# Swapping side chains on a nanobody against a bacterial PIN domain-containing protein

The target was a bacterial PIN domain-containing protein.

Target sequence: MPLYVLDTDHLSLLQRGNETIGTHLITVSPREIAITVVSLEEQLRGWLAVINKATTSEQRIKAYYRLKEITQGFSELNILDYNQQADKLFEQFRKEKIRIGTQDLRIACIVLAHNGVLLTRNLRDFSQVLGLQTQDWSV

Starting nanobody: QVQLQESGGGLVQAGGSLRLSCKASGISVKRYAMTWYRQAPGKERELVALIYPFIPAATVDSVKGRFTISRDNVQNTVYLEMNNLKPEDTAVYYCNAVSQRRNIDYWGQGTQVTVSS

Predicted starting complex, target first:
Amino acid sequence: MPLYVLDTDHLSLLQRGNETIGTHLITVSPREIAITVVSLEEQLRGWLAVINKATTSEQRIKAYYRLKEITQGFSELNILDYNQQADKLFEQFRKEKIRIGTQDLRIACIVLAHNGVLLTRNLRDFSQVLGLQTQDWSV
Amino acid sequence: QVQLQESGGGLVQAGGSLRLSCKASGISVKRYAMTWYRQAPGKERELVALIYPFIPAATVDSVKGRFTISRDNVQNTVYLEMNNLKPEDTAVYYCNAVSQRRNIDYWGQGTQVTVSS
């Protein structure tokens, strides 16, 4: 069974109710779905920024509630580690001067290290990562 | 000890409605991927609906618009609201909880739904 790994963008689209990704999601077992620790990092960084920008009581209450929701919602989720193999691949690809963002490259390397299929809309950029399998579930 | 207990099945006329309940103990339903499966006589068990902690619920095409999965975090219960029932919906319905982190499943014993013509 392949392991399908949502990139940060696919995760965000699902959280906002994207129907097309949702239709694909129902075709596979929850055991086949994962995210990376980098996408977790990006989600948390976003909510810390929202908290920092809040200027009203309502905004602060909502922002902290959403932070709590994210941590609880991810507690039993399959979150793939940035392990030694992922780091080794990252350093190898960095030497090849691939034109992809640092965080996206880390995601790609995690997915490669776990023999997964990356779910992304950015197929062009990720095609630069040799051996990476990708699909776009937004279409 | 994780336990899932389904209830709410029974005999209903075509076009009717039922609400299935899956009460959990030993886990918090808001943290798990929660799924309803069904198995008709002589058929393979098939996924019907799922709800992840981080996204809105989804249902398979054959029941879209008729079935809705939801959860009540206070009652620690997952529901399957079934409307406009058809004879082909006749099956044993199973609740399933997946720990994606641990790659294991928990299953209920099932509840029979019978839809008469």

Every structure and outcome described here came from a computer prediction, not from an experiment.

## Design 1: Pro53→Asn

The nanobody's Pro53, a CDR2 residue resting against the target's Gly73, was swapped for asparagine. The predicted outcome was a decline in binding, so the starting nanobody remained the template.

Asn53 still touched Gly73, so the contacts did not explain the drop. Proline's rigid ring may have helped to shape the loop.

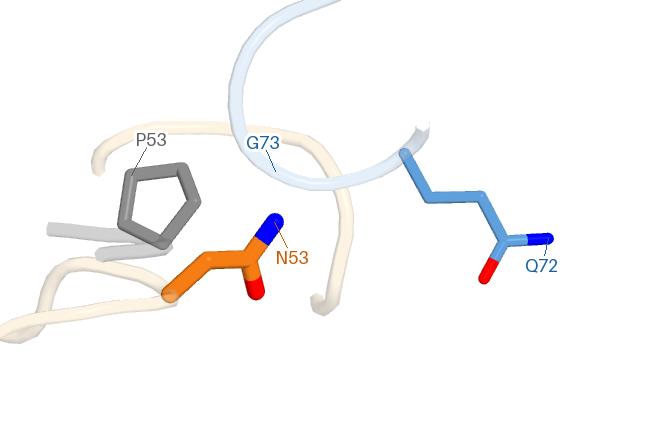
Pro53→Asn beside target Gln72 and Gly73, with the old side chain in gray, the new one in orange and target residues in blue. The close-ups each come from a single predicted structure, whose polar contacts are dashed; the text counts only contacts that most of the models share.

## Design 2: Arg31→Ser + Arg101→Gly

The nanobody's Arg31, in CDR1, only grazed target Gln72, Ser75 and Glu76. Its Arg101, in CDR3, lay against Glu76, forming a salt bridge and a hydrogen bond between backbones. The variant was predicted to bind about as strongly as the template and was set aside.

Ser31 hydrogen-bonded to the backbone of Gln72, while Gly101 kept only the backbone bond. Either the salt bridge mattered little or the swaps offset each other.

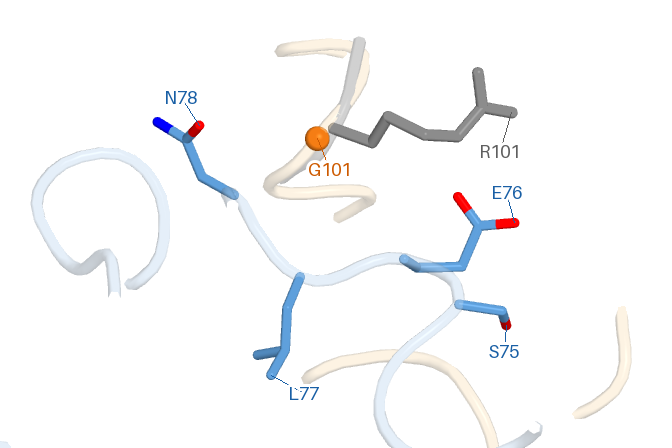
Arg101→Gly beside target Ser75, Glu76, Leu77 and Asn78.

## Design 3: Ser28→Leu + Pro56→Val

Ser28, in CDR1, had no lasting contact with the target, and Pro56, in CDR2, touched target Gln15. Carrying both swaps, the nanobody was predicted to be a stronger binder, and it became the template.

Leu28 made no lasting contact either, but Val56 settled against target Leu14, Gly17 and Leu25. The nanobody's Tyr52 and Phe54 also reached Leu14, while its Ile55 shifted from there to target Arg16. Better coverage of the greasy leucines was a plausible cause, although neither swap was tested alone.

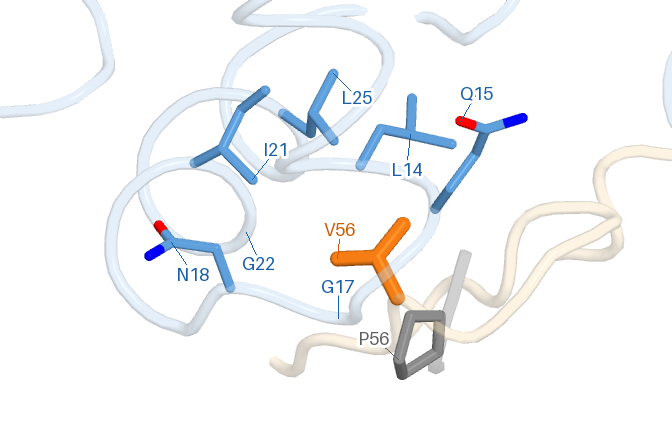
Pro56→Val among target Leu14, Gln15, Gly17 and Leu25.

## Design 4: Ala33→Val + Tyr52→Trp

Ala33 in CDR1 and Tyr52 in CDR2 both touched target Pro30, and the tyrosine also met Leu14 and Leu25. With both enlarged, the modelled complex was likely looser than the template's, and the pair was dropped.

Val33 stayed on Pro30. Trp52 gained target Ile33 and Leu77 but left Leu14, and the nanobody's Val56 lost Leu25. Two bulkier residues around one proline may have crowded each other.

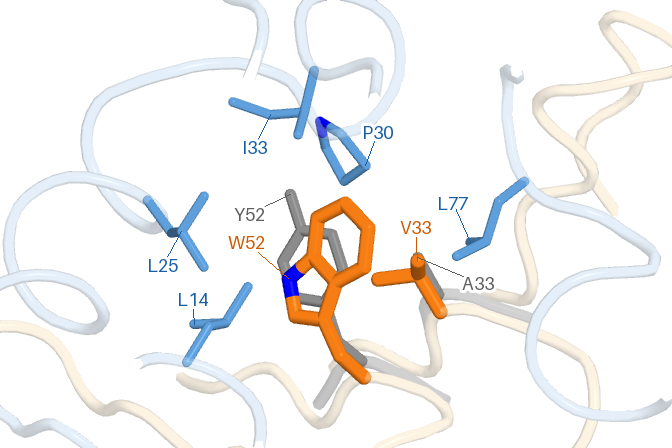
Ala33→Val + Tyr52→Trp facing target Leu14, Leu25, Pro30, Ile33 and Leu77.

## Design 5: Arg101→Phe

In this template, the nanobody's Arg101 held target Glu76 as before and also hydrogen-bonded to the backbone of Ser75. The phenylalanine variant showed poorer predicted binding and was discarded.

Phe101 merely brushed Glu76, and several CDR2 contacts disappeared. The earlier glycine had also given up the salt bridge but had kept the bond between backbones, so losing that bond was the likelier problem.

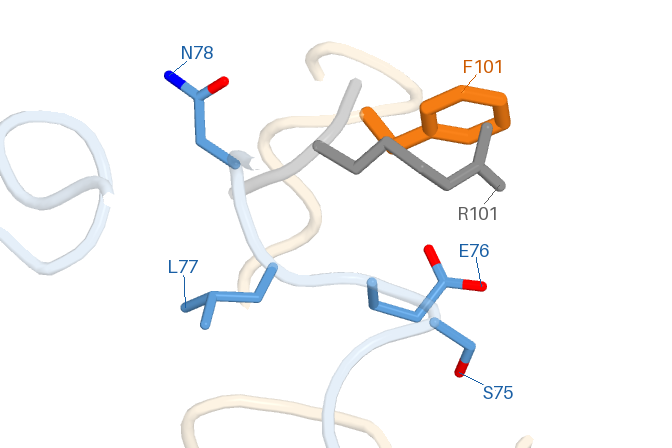
Arg101→Phe next to target Ser75, Glu76 and Leu77.

## Design 6: Tyr52→Met + Asn103→Asp

Two nanobody residues changed: Tyr52, which covered target Leu14, Leu25 and Pro30, and Asn103 in CDR3, which hydrogen-bonded to the target's Arg31 through both backbone and side chain. The computed result was a decline in binding, and the template stood.

Met52 retained only Leu25, while Asp103 traded the hydrogen bonds for a salt bridge. The new charge pair may not have repaid the loss of the ring's broad packing, though either swap could have been responsible.

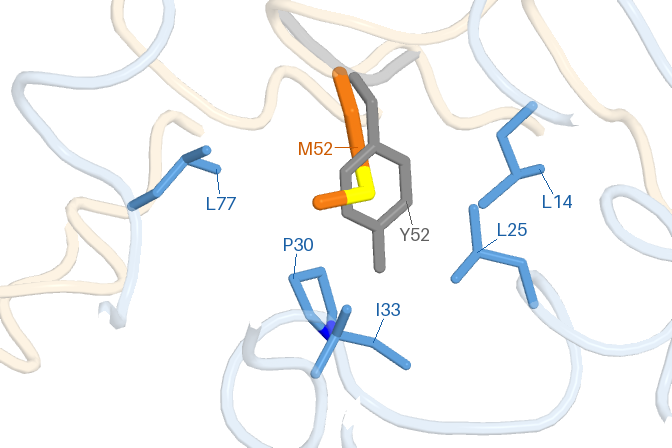
Tyr52→Met near target Leu14, Leu25 and Pro30.

## Design 7: Pro53→His

The nanobody's Pro53 still sat against target Gly73. The histidine variant was predicted to bind less strongly and was not kept.

His53 touched both Gly73 and target Leu77, but the nanobody's Val56 came off target Leu25. As with asparagine, the loop may have missed proline's constraint on its backbone.

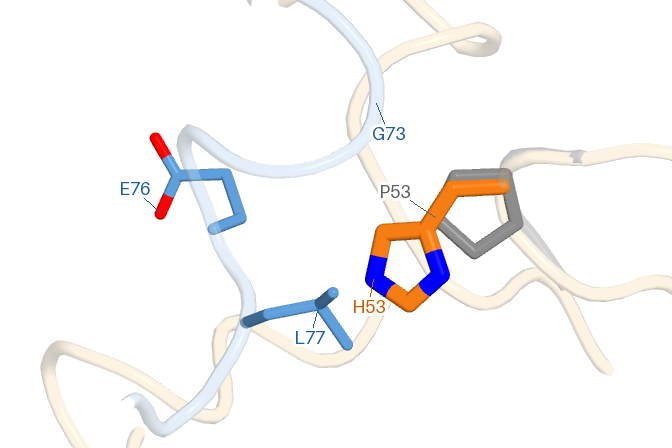
Pro53→His beside target Gly73, Glu76 and Leu77.

## Design 8: Tyr52→Trp + Asp105→Gln

The nanobody's Tyr52 lay on target Leu14, Leu25 and Pro30, and Asp105, in CDR3, formed a salt bridge with the target's Arg31. With these swaps, the nanobody was predicted to be a weaker binder than the template, which stayed in place.

Trp52 added target Ile33 and Leu77, while Gln105 only leaned on Arg31. The nanobody's Val56 lost Leu25, and its Gln100 lost a hydrogen bond to the backbone of Ile33. The cost could have come from the missing polar bond at position 105 or from the larger ring disturbing its neighbors.

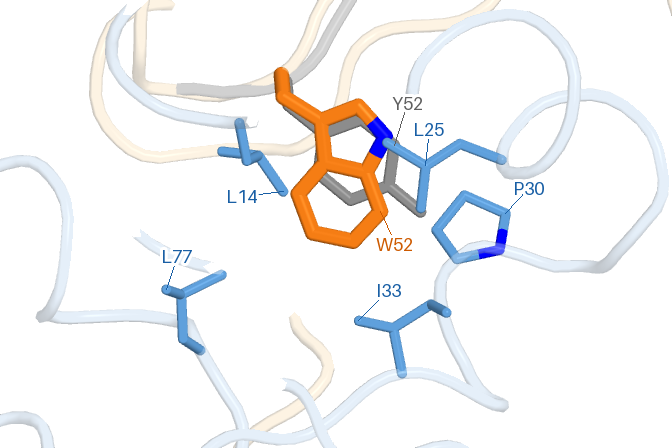
Tyr52→Trp among target Leu14, Leu25, Pro30, Ile33 and Leu77.

## Design 9: Ile55→Arg

Ile55, in CDR2, ran along target Gln15, Arg16 and Gly17. With arginine there, the modelled complex was likely tighter, and this design became the template.

Arg55 kept Gln15 and Arg16 but came close to the like-charged target Arg66, so the contacts offered no clear explanation. A long side chain with a polar tip may have suited this polar stretch better than isoleucine did.

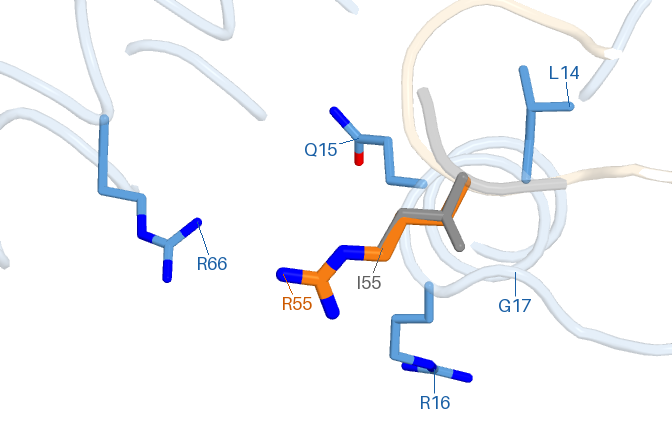
Ile55→Arg near target Gln15, Arg16, Gly17 and Arg66.

## Design 10: Ser99→Asn + Asp105→Gln

Two swaps were made in CDR3, where Ser99 hydrogen-bonded to target Glu76 and Asp105 paired with target Arg31. Predicted binding declined, and neither was carried forward.

Asn99 preserved its hydrogen bond, but Gln105 again lay against Arg31 without a polar bond, and the nanobody's Arg102 lost a salt bridge to Glu76. A weaker hold on both charged target residues was a possible reason.

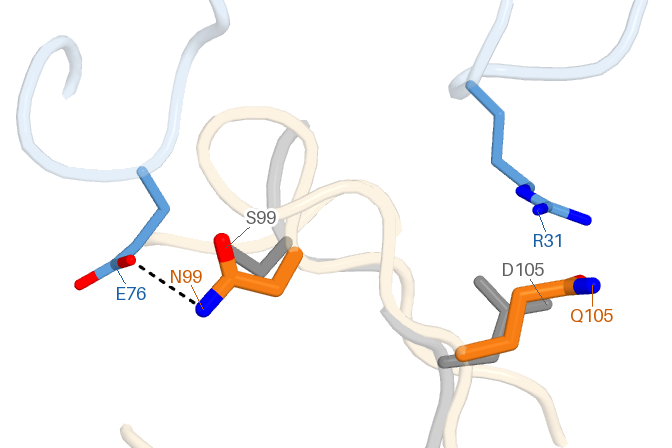
Ser99→Asn + Asp105→Gln with target Arg31 and Glu76.

## Design 11: Ala58→Tyr + Ser99→Gly

Ala58, in CDR2, fitted against Gly22 and Ile26 on a target helix, while the nanobody's Ser99 bonded to target Glu76. The variant was expected to bind less strongly than the template and was dropped.

Tyr58 spread over target Gly17, Gly22 and Leu25 and hydrogen-bonded to the backbone of Asn18, and the nanobody's Arg55 found a salt bridge with target Glu69. However, position 58 left Ile26 and Gly99 let go of the target. Those losses, or glycine's flexibility, may have outweighed the gains.

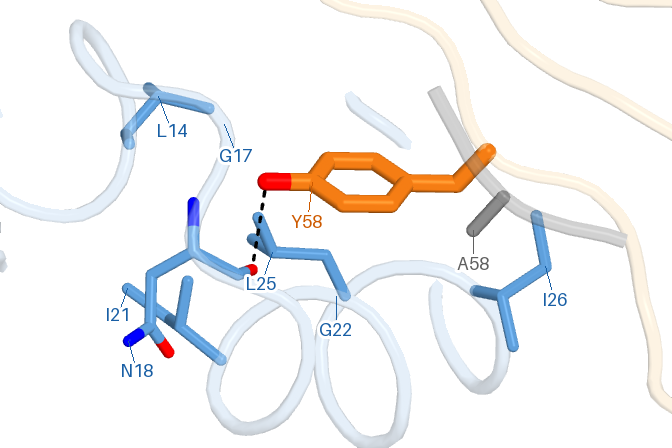
Ala58→Tyr beside target Gly17, Asn18, Gly22, Leu25 and Ile26.

## Design 12: Gln100→Met + Arg101→Gln

In CDR3, Gln100 touched target Pro30, Leu77 and Asn78 and hydrogen-bonded to Pro30's backbone, while Arg101 engaged target Ser75 and Glu76. Carrying both swaps, the nanobody was predicted to bind much like the template, which was retained.

Met100 still touched Pro30 and Leu77, and Gln101 lay on Glu76 without a salt bridge. Both kept their bonds to Glu76's backbone, suggesting that this main-chain pairing mattered more than the polar side-chain contacts.

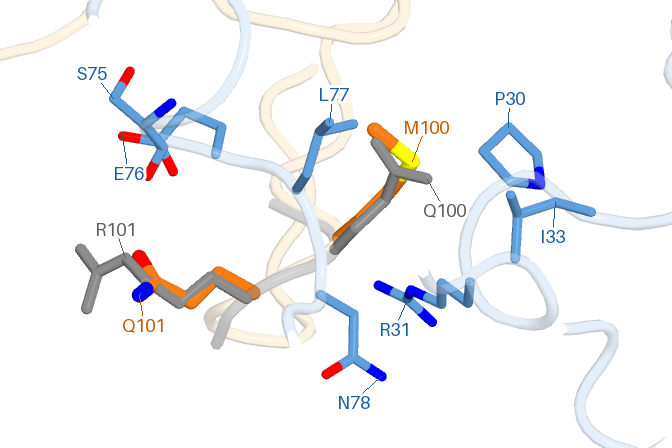
Gln100→Met + Arg101→Gln near target Pro30, Ser75, Glu76, Leu77 and Asn78.

## Design 13: Arg31→Lys

The nanobody's Arg31 made only glancing contact with target Gln72, Ser75 and Glu76. The lysine variant showed essentially unchanged predicted binding and was not adopted.

Lys31 rested on Gln72, and the nanobody's Tyr32 gained a hydrogen bond to Glu76. Exchanging one long, flexible, positive side chain for another apparently made little difference.

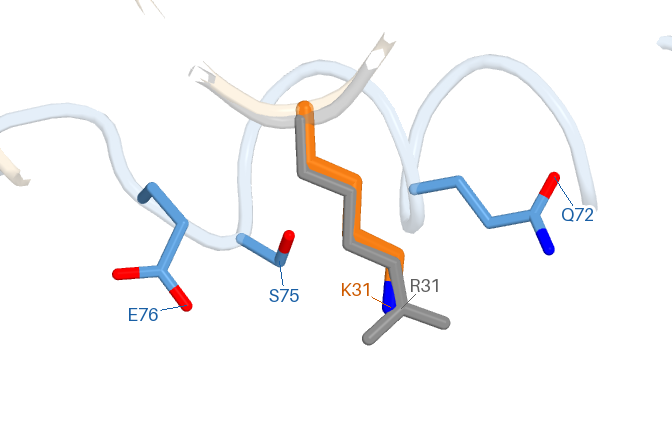
Nanobody Arg31→Lys facing target Gln72, Ser75 and Glu76.

## Design 14: Arg31→Ser + Val98→Ile

The nanobody's Arg31 skimmed the same three target residues, and Val98, in CDR3, touched target Pro30. The complex bearing both swaps was predicted to be tighter, making this the new template.

Ser31 hydrogen-bonded to target Ser75 and the backbone of Gln72, while Ile98 stayed on Pro30. The nanobody's Lys30 settled against Gln72, and its Arg55 was no longer close to target Arg66. Serine's short polar reach and isoleucine's extra carbon could each have helped, but their effects were not separated.

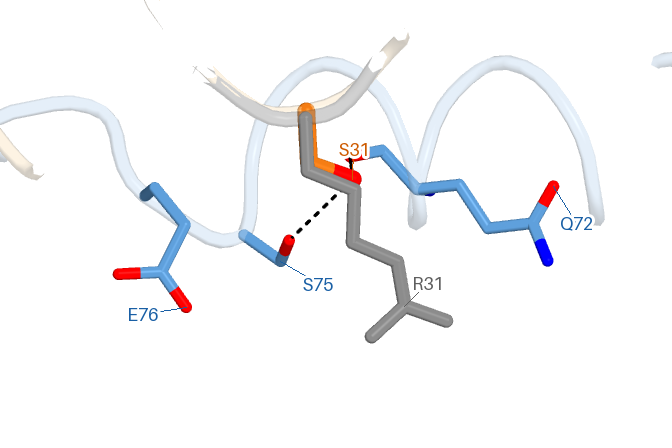
Nanobody Arg31→Ser facing target Gln72, Ser75 and Glu76.

## Design 15: Pro53→Leu + Asp105→Thr

The nanobody's Pro53 now touched target Gly73 and Leu77, and its Asp105 still paired with target Arg31. This variant showed far poorer predicted binding and was discarded.

Leu53 kept Leu77 but lost Gly73, and Thr105 replaced the salt bridge with a hydrogen bond. Given the earlier single swaps at position 53, removing proline was the leading suspect, though threonine may have added to the loss.

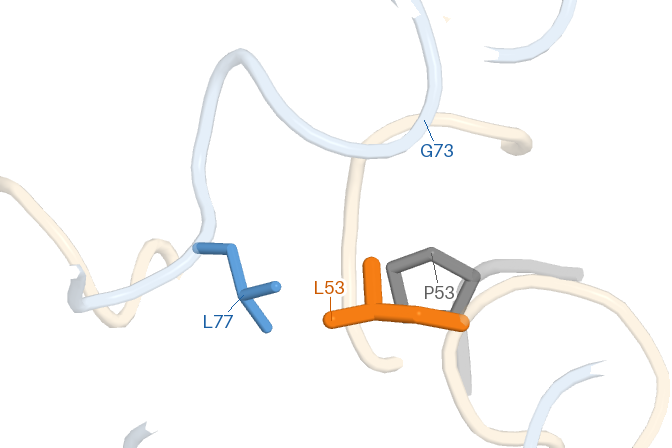
Pro53→Leu beside target Gly73 and Leu77.

## Design 16: Tyr52→Trp

The nanobody's Tyr52, now touching target Leu14, Leu25, Pro30 and Ile33, was swapped for tryptophan on its own. The predicted outcome was no real change in binding, so tyrosine stayed.

Trp52 kept those partners and added target Leu77. The patch seemed to accept either aromatic ring, hinting that the earlier declines with tryptophan involved the accompanying swaps, although the template had since changed.

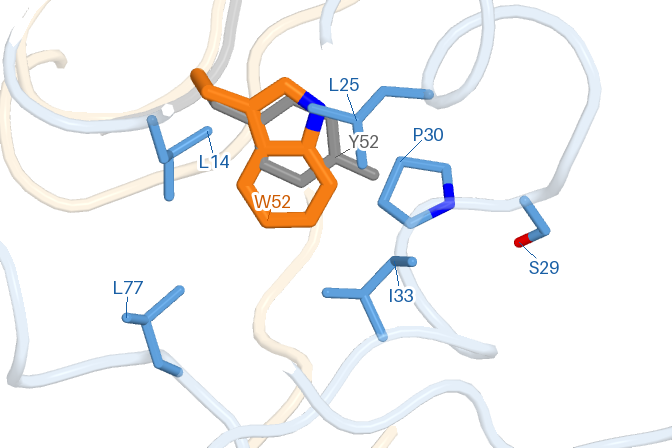
Tyr52→Trp against target Leu14, Leu25, Pro30, Ile33 and Leu77.

## Design 17: Asp105→Ser

The nanobody's Asp105 made its salt bridge with target Arg31. The serine variant was predicted to bind about as strongly, leaving the template unchanged.

Ser105 hydrogen-bonded to the same arginine. A polar bond without the charge therefore seemed sufficient, whereas glutamine had made no such bond.

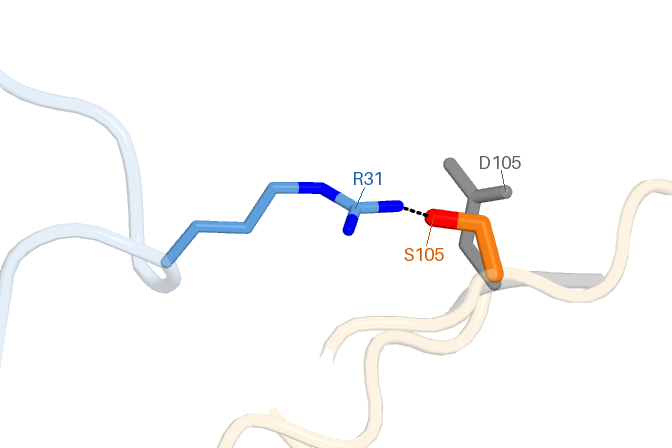
Asp105→Ser beside target Arg31.

## The final nanobody

Design 14 was the best overall, with far better predicted binding than the starting nanobody and a confidently modelled interface. It carried Ser28→Leu + Arg31→Ser + Ile55→Arg + Pro56→Val + Val98→Ile.

Final sequence: QVQLQESGGGLVQAGGSLRLSCKASGILVKSYAMTWYRQAPGKERELVALIYPFRVAATVDSVKGRFTISRDNVQNTVYLEMNNLKPEDTAVYYCNAISQRRNIDYWGQGTQVTVSS

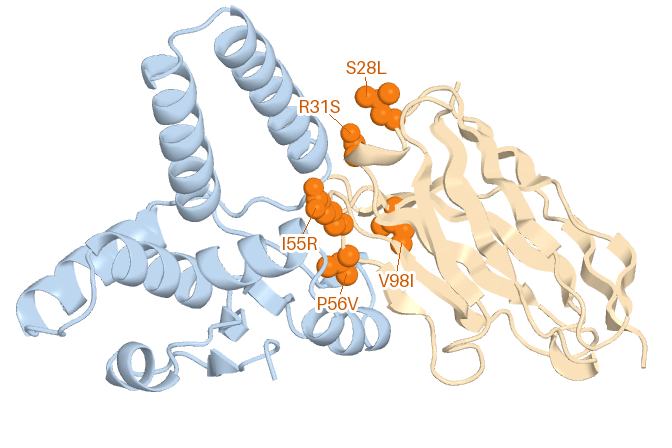
The whole final complex, with the target in pale blue, the nanobody in pale orange and the side chains that differ from the start as orange spheres.

## What this target wants from a binder

The predictions favored hydrophobic cover for the target's Leu14, Leu25, Ile26, Pro30 and Leu77. On the nanobody, that meant an aromatic ring at 52, proline at 53, and branched side chains such as Val56 and Ile98, though each of those last two arrived with another swap. Framework Leu47 and Val60, with Leu50 in CDR2, covered target Ile26, and the nanobody's Phe54 lay on target Phe74, but these were never varied.

Around that patch, the predictions favored polar partners: arginine at nanobody position 55 along target Gln15 and Arg16, and possibly serine at 31 beside target Gln72 and Ser75. In CDR3, they favored keeping Ser99's hydrogen bond to target Glu76, the backbones of 100 and 101 paired with that same residue, Asn103 on target Arg31, and a short bonding side chain, aspartate or serine, at 105.

The clearest things to avoid in the nanobody were replacing Pro53 and placing phenylalanine at 101. Glutamine at 105, methionine at 52, tyrosine at 58 and enlarging 33 and 52 together were also suspect, although only from paired swaps. Extra contacts alone did not reliably improve predicted binding, especially when they came at the expense of existing ones.